Scientist: Which surface does this antibody Fv cover on its target, a bacterial ferrous iron transporter FeoA-like domain-containing protein?

The target sequence is MALVEVNKGIKVVLNNIAYGASLKRKLQDMGLTPGVEFTVISKTSHGPLIIELRGARVALGRGIAEKIDVSIA

The starting heavy and light chains are VH: QITLKESGPTLVKPTQTLTLTCTVSGFSLTYFNVHWIRQPPGKALEWLGVIDYDDDKDYNAAFMSRLTITKDNSKNQVVLTMNNMDPVDTATYYCARGMVDENTFRYWGQGTLVTVSS VL: DIQMTQSPSSLSASVGDRVTITCKASQDINKYLAWYQQKPGKAPKLLIYDATILKTGVPDRFSGSGYGTDFTFTISSLQPEDIATYFCQQHLSETPTFGQGTKLEIK

Co-folded model of the target and the binder:
Amino acid sequence: MALVEVNKGIKVVLNNIAYGASLKRKLQDMGLTPGVEFTVISKTSHGPLIIELRGARVALGRGIAEKIDVSIA
Amino acid sequence: QITLKESGPTLVKPTQTLTLTCTVSGFSLTYFNVHWIRQPPGKALEWLGVIDYDDDKDYNAAFMSRLTITKDNSKNQVVLTMNNMDPVDTATYYCARGMVDENTFRYWGQGTLVTVSS
Amino acid sequence: DIQMTQSPSSLSASVGDRVTITCKASQDINKYLAWYQQKPGKAPKLLIYDATILKTGVPDRFSGSGYGTDFTFTISSLQPEDIATYFCQQHLSETPTFGQGTKLEIK
């Protein structure tokens, strides 16, 4: 499922990122690599997703989150 | 694979109560919201209401006096009850999964046509 | 409720044409507009949300633009499989509302 669909408080596993090489590399450099586990910390109505990844909080725009394929952990 | 499927009667007489069941698969009703949306023949879609993951409900004001949405998380079922049916309520009824934080409908059931006639 | 008005109500175009459909909201809805494709006898299919975000798996010949009250949906090069009715939907308010649709036919 797309990361943008995931409710707050849910832990997920990254499957794939459907982006071109430049943006995909930037996301991977911050730790968003296949098999990584992370938690959706918050979602505001129509706002960005906040995730917790390796103990750090990261804000992801909804367009980016649409292209990140995940499974519920 | 995420699926939703509507089931129930296809013919209802005026004044009777309509009961439709949405059976879901591939996701948990404890994580996601399910909506009911209808489409009268040749007309625009009309949103009826939602039951959210934590059992809160919201109804379209135009229907709220005769509309009830319930669910059973263990049976993967969401139930629409609509009282006092009228021929103008003839429509295809869909259940759909929205995103948790907004009302956009990424997954739809196939729909079921309900005809209201005497 | 926020009313959604689509234009035109029907449209005929040739394969390869650029197709444009407009949607107007009765009040400011920011960017919170979705577009759906509906083929006869089928449920609607989400194409675009937040005015411009393509749902994953939707071909990039589909695009959306707009902000506030005036929104545009474009097919850059019409394909035979694009015959459908297209609907806009505002997703700002607690009660989502839909346009009446634009029926797209191929000449």
């Amino acid at each position: 499922m797309a990361l943008v669909e995931v409710n707050k408080g849910i832990k997920v596993v990254l499957n794939n990122i459907a982006y071109g090489a430049s943006l995909k590399r930037k996301l991977q450099d911050m730790g968003l690599t296949p098999g990584v586990e992370f938690t959706v910390i918050s979602k505001t109505s129509h706002g960005p997703l906040i995730i917790e990844l390796r103990g750090a909080r990261v804000a992801l725009g909804r367009g980016i989150a649409e292209k990140i394929d995940v499974s519920i952990a | 694979q995420i699926t939703l499927k509507e089931s129930g009667p296809t013919l209802v007489k005026p004044t009777q109560t309509l009961t439709l069941t949405c059976t879901v698969s591939g996701f948990s009703l404890t994580y996601f919201n399910v909506h009911w949306i209808r489409q009268p023949p040749g007309k625009a879609l009309e949103w009826l209401g939602v039951i959210d993951y934590d059992d809160d409900k919201d109804y379209n004001a135009a229907f709220m006096s005769r509309l009830t949405i319930t669910k059973d998380n263990s049976k993967n079922q969401v139930v629409l009850t609509m009282n006092n049916m009228d021929p103008v309520d003839t429509a295809t009824y869909y259940c759909a999964r929205g995103m948790v934080d907004e009302n956009t409908f990424r997954y739809w059931g196939q729909g079921t046509l309900v005809t209201v006639s005497s | 409720d926020i009313q959604m008005t689509q234009s035109p109500s029907s449209l005929s175009a040739s394969v390869g044409d650029r197709v444009t459909i407009t949607c107007k909201a009765s009040q400011d809805i920011n960017k919170y507009l979705a577009w759906y494709q509906q083929k006869p006898g089928k449920a609607p299919k989400l194409l675009i949300y937040d005015a411009t975000i393509l749902k994953t798996g939707v071909p990039d010949r589909f695009s959306g633009s707009g902000y506030g009250t005036d929104f545009t949906f474009t097919i850059s090069s019409l394909q035979p499989e694009d015959i459908a009715t297209y609907f806009c939907q505002q997703h700002l308010s607690e009660t989502p509302t839909f346009g009446q649709g634009t029926k797209l036919e191929i000449k």

Colleague: It covers helical residues Val4, Glu5, Arg62, Gly63 and Glu66, strand residues Ile10 and Ile72, and loop residues including Met1, Asn7, Lys43 and His46. Numbering is sequential along each chain, and binder residues always carry the label heavy or light. The structures and every shift in binding are computed predictions, unconfirmed by measurement.

Scientist: Is binding tighter or looser after the first step, heavy Y53H + D101A + E102T?

Colleague: Tighter, by prediction, so this becomes the running best. Heavy His53 in CDR-H2 rests against target Asn7, which the tyrosine only grazes. In CDR-H3, heavy Ala101 gives up salt bridges to target Lys43 and Arg62, and heavy Thr102 gives up one to Arg62. Meanwhile, heavy Tyr31 and Asn33 gain hydrogen bonds to target Asn7. A better fit there may outweigh the lost charge pairs, but no single mutation can take the credit.

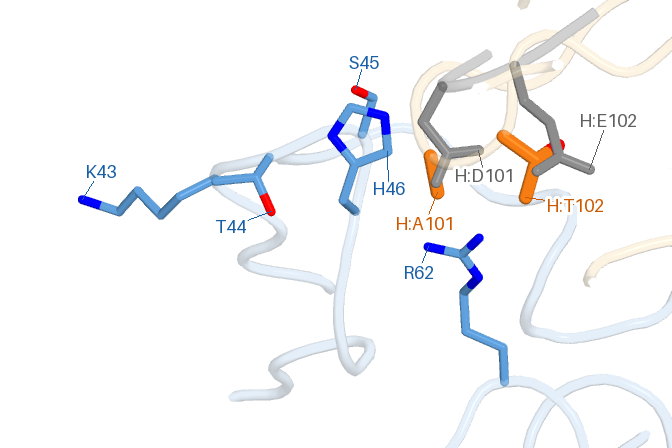
Heavy D101A + E102T, with old side chains in gray, new ones in orange, and target Lys43, Thr44, Ser45 and Arg62 in blue. Each close-up shows one of several predicted models, with close polar atoms joined by dashes; the discussion ignores those that don't recur across predictions.

Scientist: Is binding lower or higher after heavy A101T + light Y49L + light I53M?

Colleague: Predicted to be far lower. In the running best, light Tyr49 hydrogen-bonds to target Glu66, light Ile53 lies against target Arg62, Gly63 and Glu66, and heavy Ala101 makes little contact. The variant cannot be placed reliably, so its new contacts are unknown.

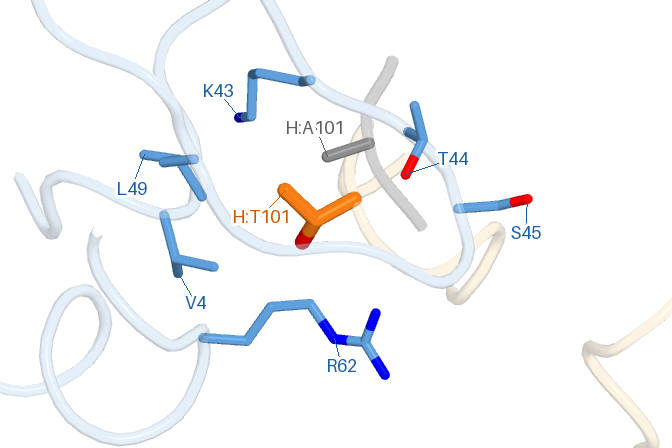
Heavy A101T near target Lys43, Thr44 and Ser45.

Scientist: What happens to binding in the heavy R97T variant?

Colleague: It is expected to go down. Heavy Arg97 in CDR-H3 forms a salt bridge with target Glu5, whereas the short, neutral threonine finds no lasting contact. Losing that charge pair is the likely cost.

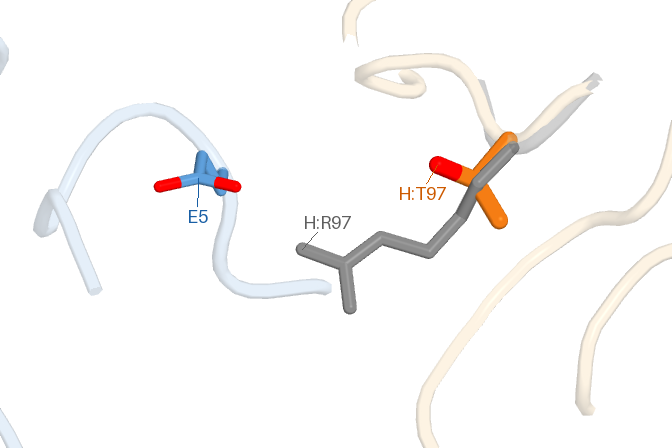
Heavy R97T beside target Glu5.

Scientist: Tighter or looser after heavy Y31N + F32V + T102D?

Colleague: Much looser, as modelled. In CDR-H1, heavy Tyr31 covers target Ile10 and Ile72, and heavy Phe32 covers target Met1 and Ile72, while heavy Thr102 only skims the surface. Removing both rings plausibly uncovers this hydrophobic patch, though the variant has no dependable bound structure to check.

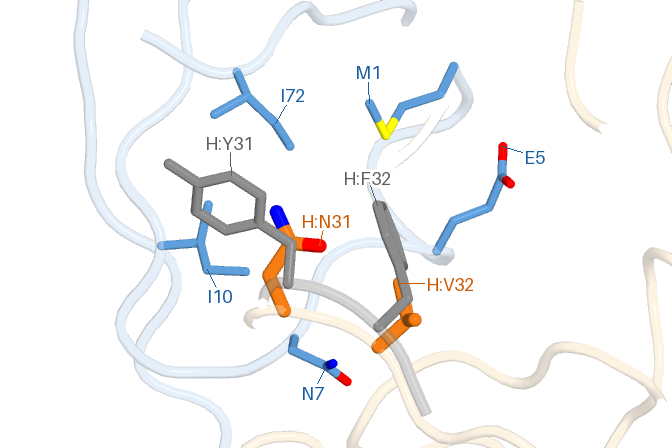
Heavy Y31N + F32V laid onto the earlier design's pose, near target Met1, Ile10 and Ile72.

Scientist: Does heavy V100G leave binding lower or higher?

Colleague: Higher in the prediction, and it is carried forward. Heavy Val100 in CDR-H3 presses on target Asn7, while glycine hardly reaches the target. Heavy His53 gains a hydrogen bond to the backbone of target Lys8, though heavy Tyr107 loses one to target Glu5. Glycine's small size and flexibility may let the surrounding loops settle better.

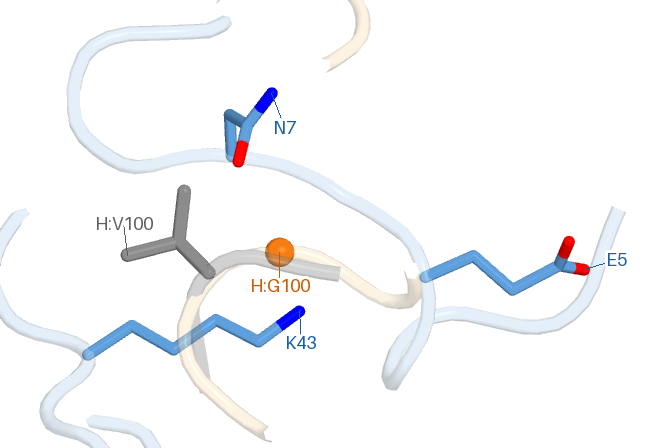
Heavy V100G with target Glu5, Asn7 and Lys43.

Scientist: What happens with heavy D52K + heavy H53Y + light Y32T?

Colleague: Predicted binding goes up, making this the running best. Heavy Tyr53, the starting residue again, keeps the histidine's contacts with target Asn7 and Lys8, and its larger ring also reaches target Ile10. Light Thr32 in CDR-L1 still meets target His46 but lacks the tyrosine's hydrogen bond to the target Gly47 backbone. Neither heavy Asp52 nor Lys52 holds a stable contact. The added packing may help, but the mutations' effects cannot be separated.

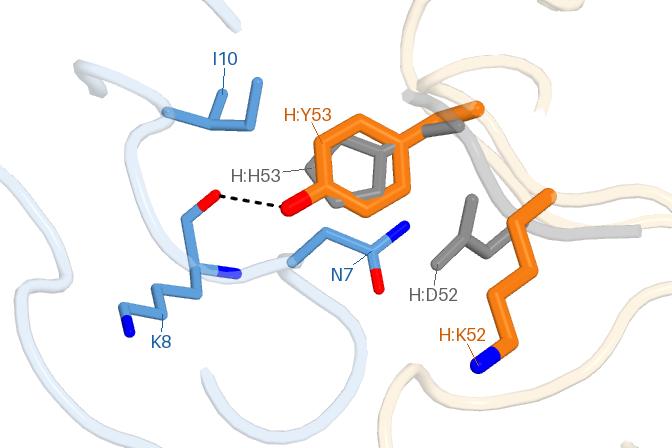
Heavy H53Y + D52K with target Asn7, Lys8 and Ile10.

Scientist: Tighter or looser after heavy Y31H?

Colleague: Neither, really, by prediction, so the running best stays. Heavy His31 keeps the backbone hydrogen bond to target Asn7 and the packing against Ile72, but loses Ile10. A smaller ring seems sufficient here.

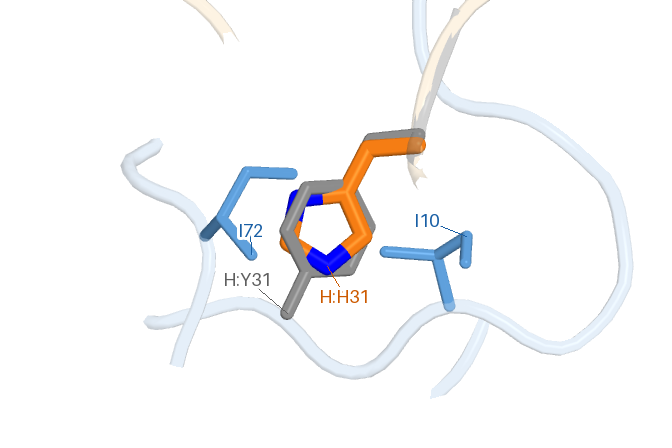
Heavy Y31H with target Ile10 and Ile72.

Scientist: Is binding lower or higher after light Y49P?

Colleague: Lower, as computed. Light Tyr49, a framework residue, lies against target Val4 and Glu66 and hydrogen-bonds to the latter. Proline only brushes Glu66, probably because it has neither the reach nor the hydroxyl.

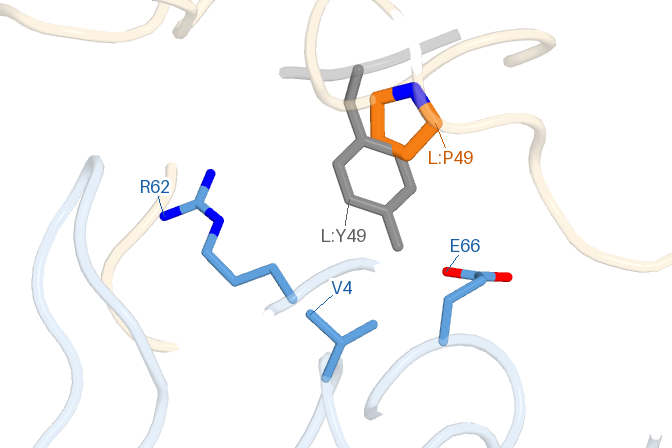
Light Y49P near target Val4, Arg62 and Glu66.

Scientist: What becomes of binding with heavy A101E + heavy R106Y + light T32Y?

Colleague: It is predicted to fall sharply. Heavy Arg106 in CDR-H3 forms salt bridges with target Glu5 and Glu66, while tyrosine there has no persistent contact. Heavy Glu101 touches target Ser45 where alanine touches Thr44, and light Tyr32 adds a hydrogen bond to the target His46 backbone. Losing a positive charge between two acids is a plausible cause, though this step does not isolate it.

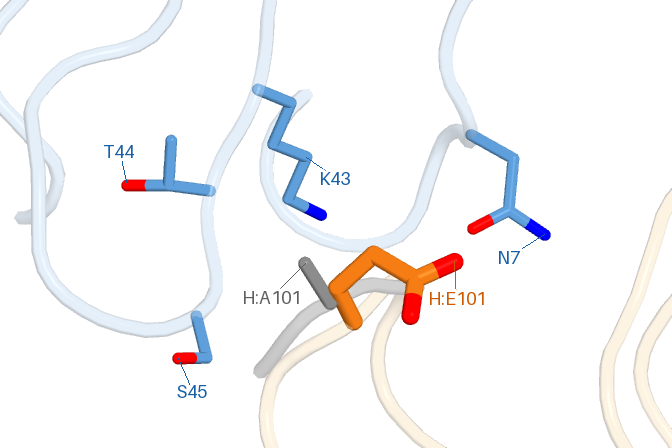
Heavy A101E with target Lys43, Thr44 and Ser45.

Scientist: Tighter or looser after heavy M99R + heavy A101Q + light D50Y?

Colleague: Far looser in the model. In CDR-H3, heavy Arg99 trades methionine's contacts with target Val4 and Lys43 for salt bridges to Glu5 and Glu66, and heavy Gln101 reaches target Val4, Val6 and Leu49 instead of Thr44. In CDR-L2, light Tyr50 still touches target Arg62 but cannot replace the aspartate's salt bridge. The new contacts apparently fail to repay those lost.

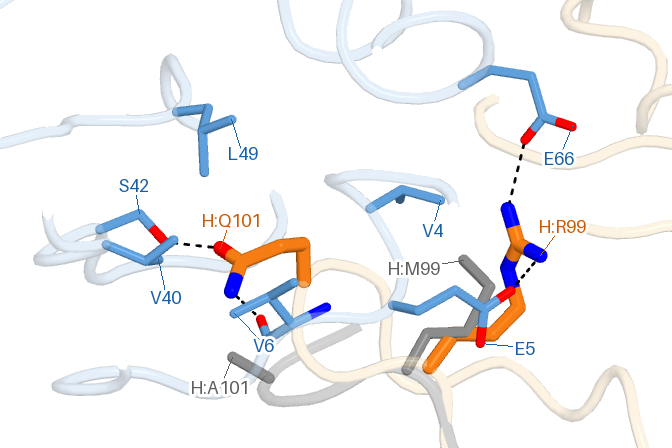
Heavy A101Q + M99R, with the old binder laid onto the new pose, near target Val4, Glu5, Leu49 and Glu66.

Scientist: Is binding lower or higher after heavy M99I + light D50S + light I53Q?

Colleague: Much lower, by prediction. Heavy Ile99 retains only target Val4 among methionine's partners. Light Ser50 loses the salt bridge to target Arg62, and light Gln53 gives up nearly all of isoleucine's packing along target Arg62, Gly63 and Glu66. Together they seem to release that helix.

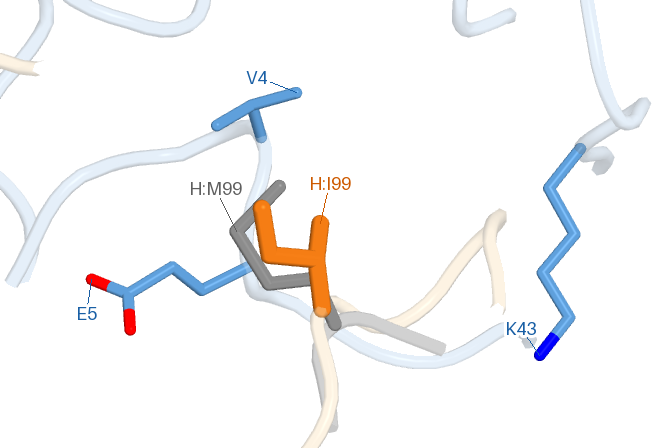
Heavy M99I with target Val4, Glu5 and Lys43.

Scientist: What happens in the heavy M99H variant?

Colleague: Predicted binding stays put, and the running best keeps methionine. Heavy His99 still lies against target Val4 and Glu5, and a hydrogen bond to the Val4 backbone replaces the one to target Lys43. Preserved packing may be why it is tolerated.

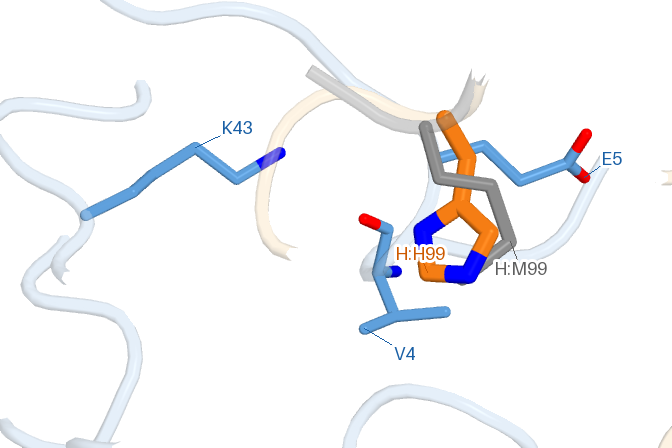
Heavy M99H with target Val4, Glu5 and Lys43.

Scientist: Tighter or looser after heavy G100N + heavy R106Y + light D50Y?

Colleague: Expected to be far looser. This removes the charges that pair with target Glu5, Glu66 and Arg62, and adds a side chain where heavy Gly100 scarcely meets the target. Any of these could matter, and no trustworthy pose emerges to show the new contacts.

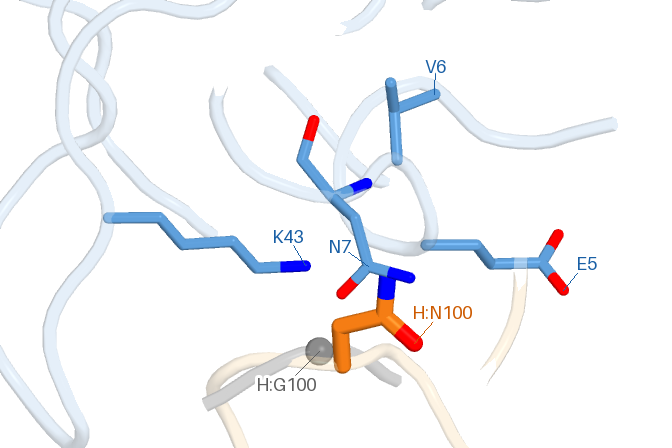
Heavy G100N laid onto the earlier design's pose, near target Glu5, Asn7 and Lys43.

Scientist: Does heavy N33H make binding lower or higher?

Colleague: Lower, as modelled. Both side chains at this CDR-H1 position only graze target Asn7, so direct contacts do not explain it. The cost may be indirect, since heavy Met99, Ala101 and Thr102 lose contacts with target Lys43, Thr44 and Arg62, respectively.

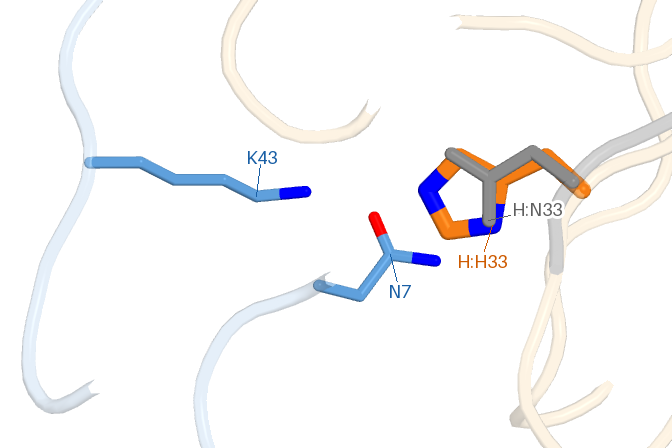
Heavy N33H near target Asn7 and Lys43.

Scientist: What happens with heavy Y53S + heavy T102Q + light T32W?

Colleague: Binding is expected to go down. Heavy Ser53 loses the ring's packing against target Asn7 and Ile10, along with the hydrogen bond to Lys8. Heavy Gln102 keeps threonine's hydrogen bond to target Arg62 without its packing, and light Trp32 stays on target His46. The combined loss of packing may be responsible.

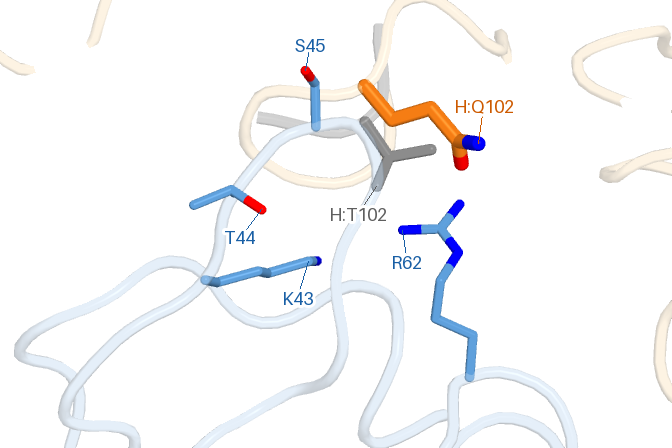
Heavy T102Q with target Lys43, Ser45 and Arg62.

Scientist: Tighter or looser after heavy T102E + light T32L + light K55Y?

Colleague: Much looser, by prediction. Heavy Glu102 forms salt bridges with target Lys43 and Arg62, light Leu32 touches target Ser45 as well as His46, and light Tyr55 in CDR-L2, like lysine, hardly meets target Glu66. Light Tyr49 and Asp50 lose some packing, but the contacts do not account for so large a drop.

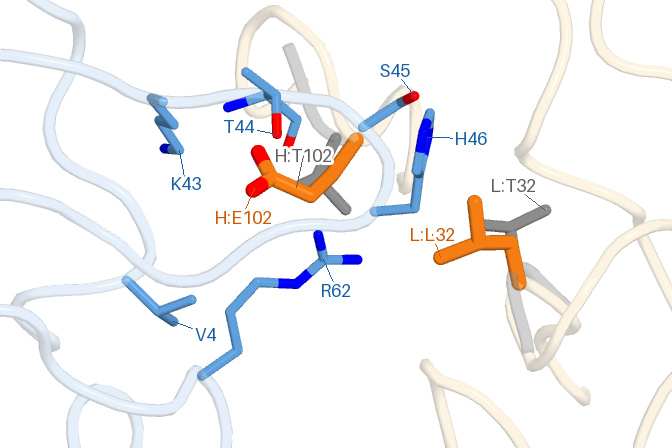
Heavy T102E + light T32L with target Lys43, Ser45, His46 and Arg62.

Scientist: Is binding lower or higher after light Y49I?

Colleague: Far lower, as computed. Light Ile49 loses the tyrosine's hold on target Glu66 and merely skims Val4. Light Lys55 gains a salt bridge to target Glu66, but heavy Thr102 lets go of target Arg62. As with proline, the missing ring and hydroxyl seem to matter.

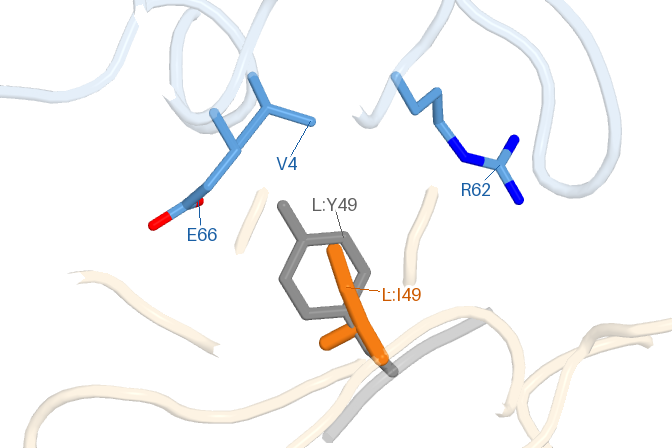
Light Y49I near target Val4, Arg62 and Glu66.

Scientist: Which design ranks best overall?

Colleague: The one from the sixth step, with a confidently modelled interface and far better predicted binding than the start. It carries heavy D52K + V100G + D101A + E102T and light Y32T.

Its sequences are VH: QITLKESGPTLVKPTQTLTLTCTVSGFSLTYFNVHWIRQPPGKALEWLGVIKYDDDKDYNAAFMSRLTITKDNSKNQVVLTMNNMDPVDTATYYCARGMGATNTFRYWGQGTLVTVSS VL: DIQMTQSPSSLSASVGDRVTITCKASQDINKTLAWYQQKPGKAPKLLIYDATILKTGVPDRFSGSGYGTDFTFTISSLQPEDIATYFCQQHLSETPTFGQGTKLEIK

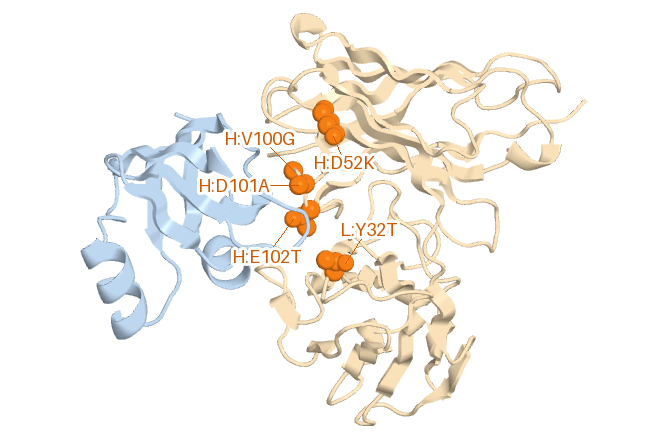
The whole final complex, with the target in pale blue, the binder in pale orange and side chains that differ from the start as orange spheres.

Scientist: So what does this target want from a binder?

Colleague: The predictions favor complementary charges on its helices: heavy Arg97 at target Glu5, heavy Arg106 at target Glu5 and Glu66, and light Asp50 at target Arg62. They also favor light Tyr49 and a hydrophobic light Ile53 against target Glu66. Of these, only heavy Arg97 and light Tyr49 are supported by single mutations.

Rings at heavy positions 31, 32 and 53 appear to suit target Met1, Ile10 and Ile72, and heavy position 99 should cover target Val4 and Glu5. Histidine serves about equally well at heavy 31 or 99. Small, neutral residues are favored at heavy 100 to 102, most clearly glycine at 100.

The predictions argue against removing those charges or rings, enlarging heavy Asn33 to histidine, or adding bulk and charge to CDR-H3 just to gain salt bridges, since variants with new ones can still rank far lower.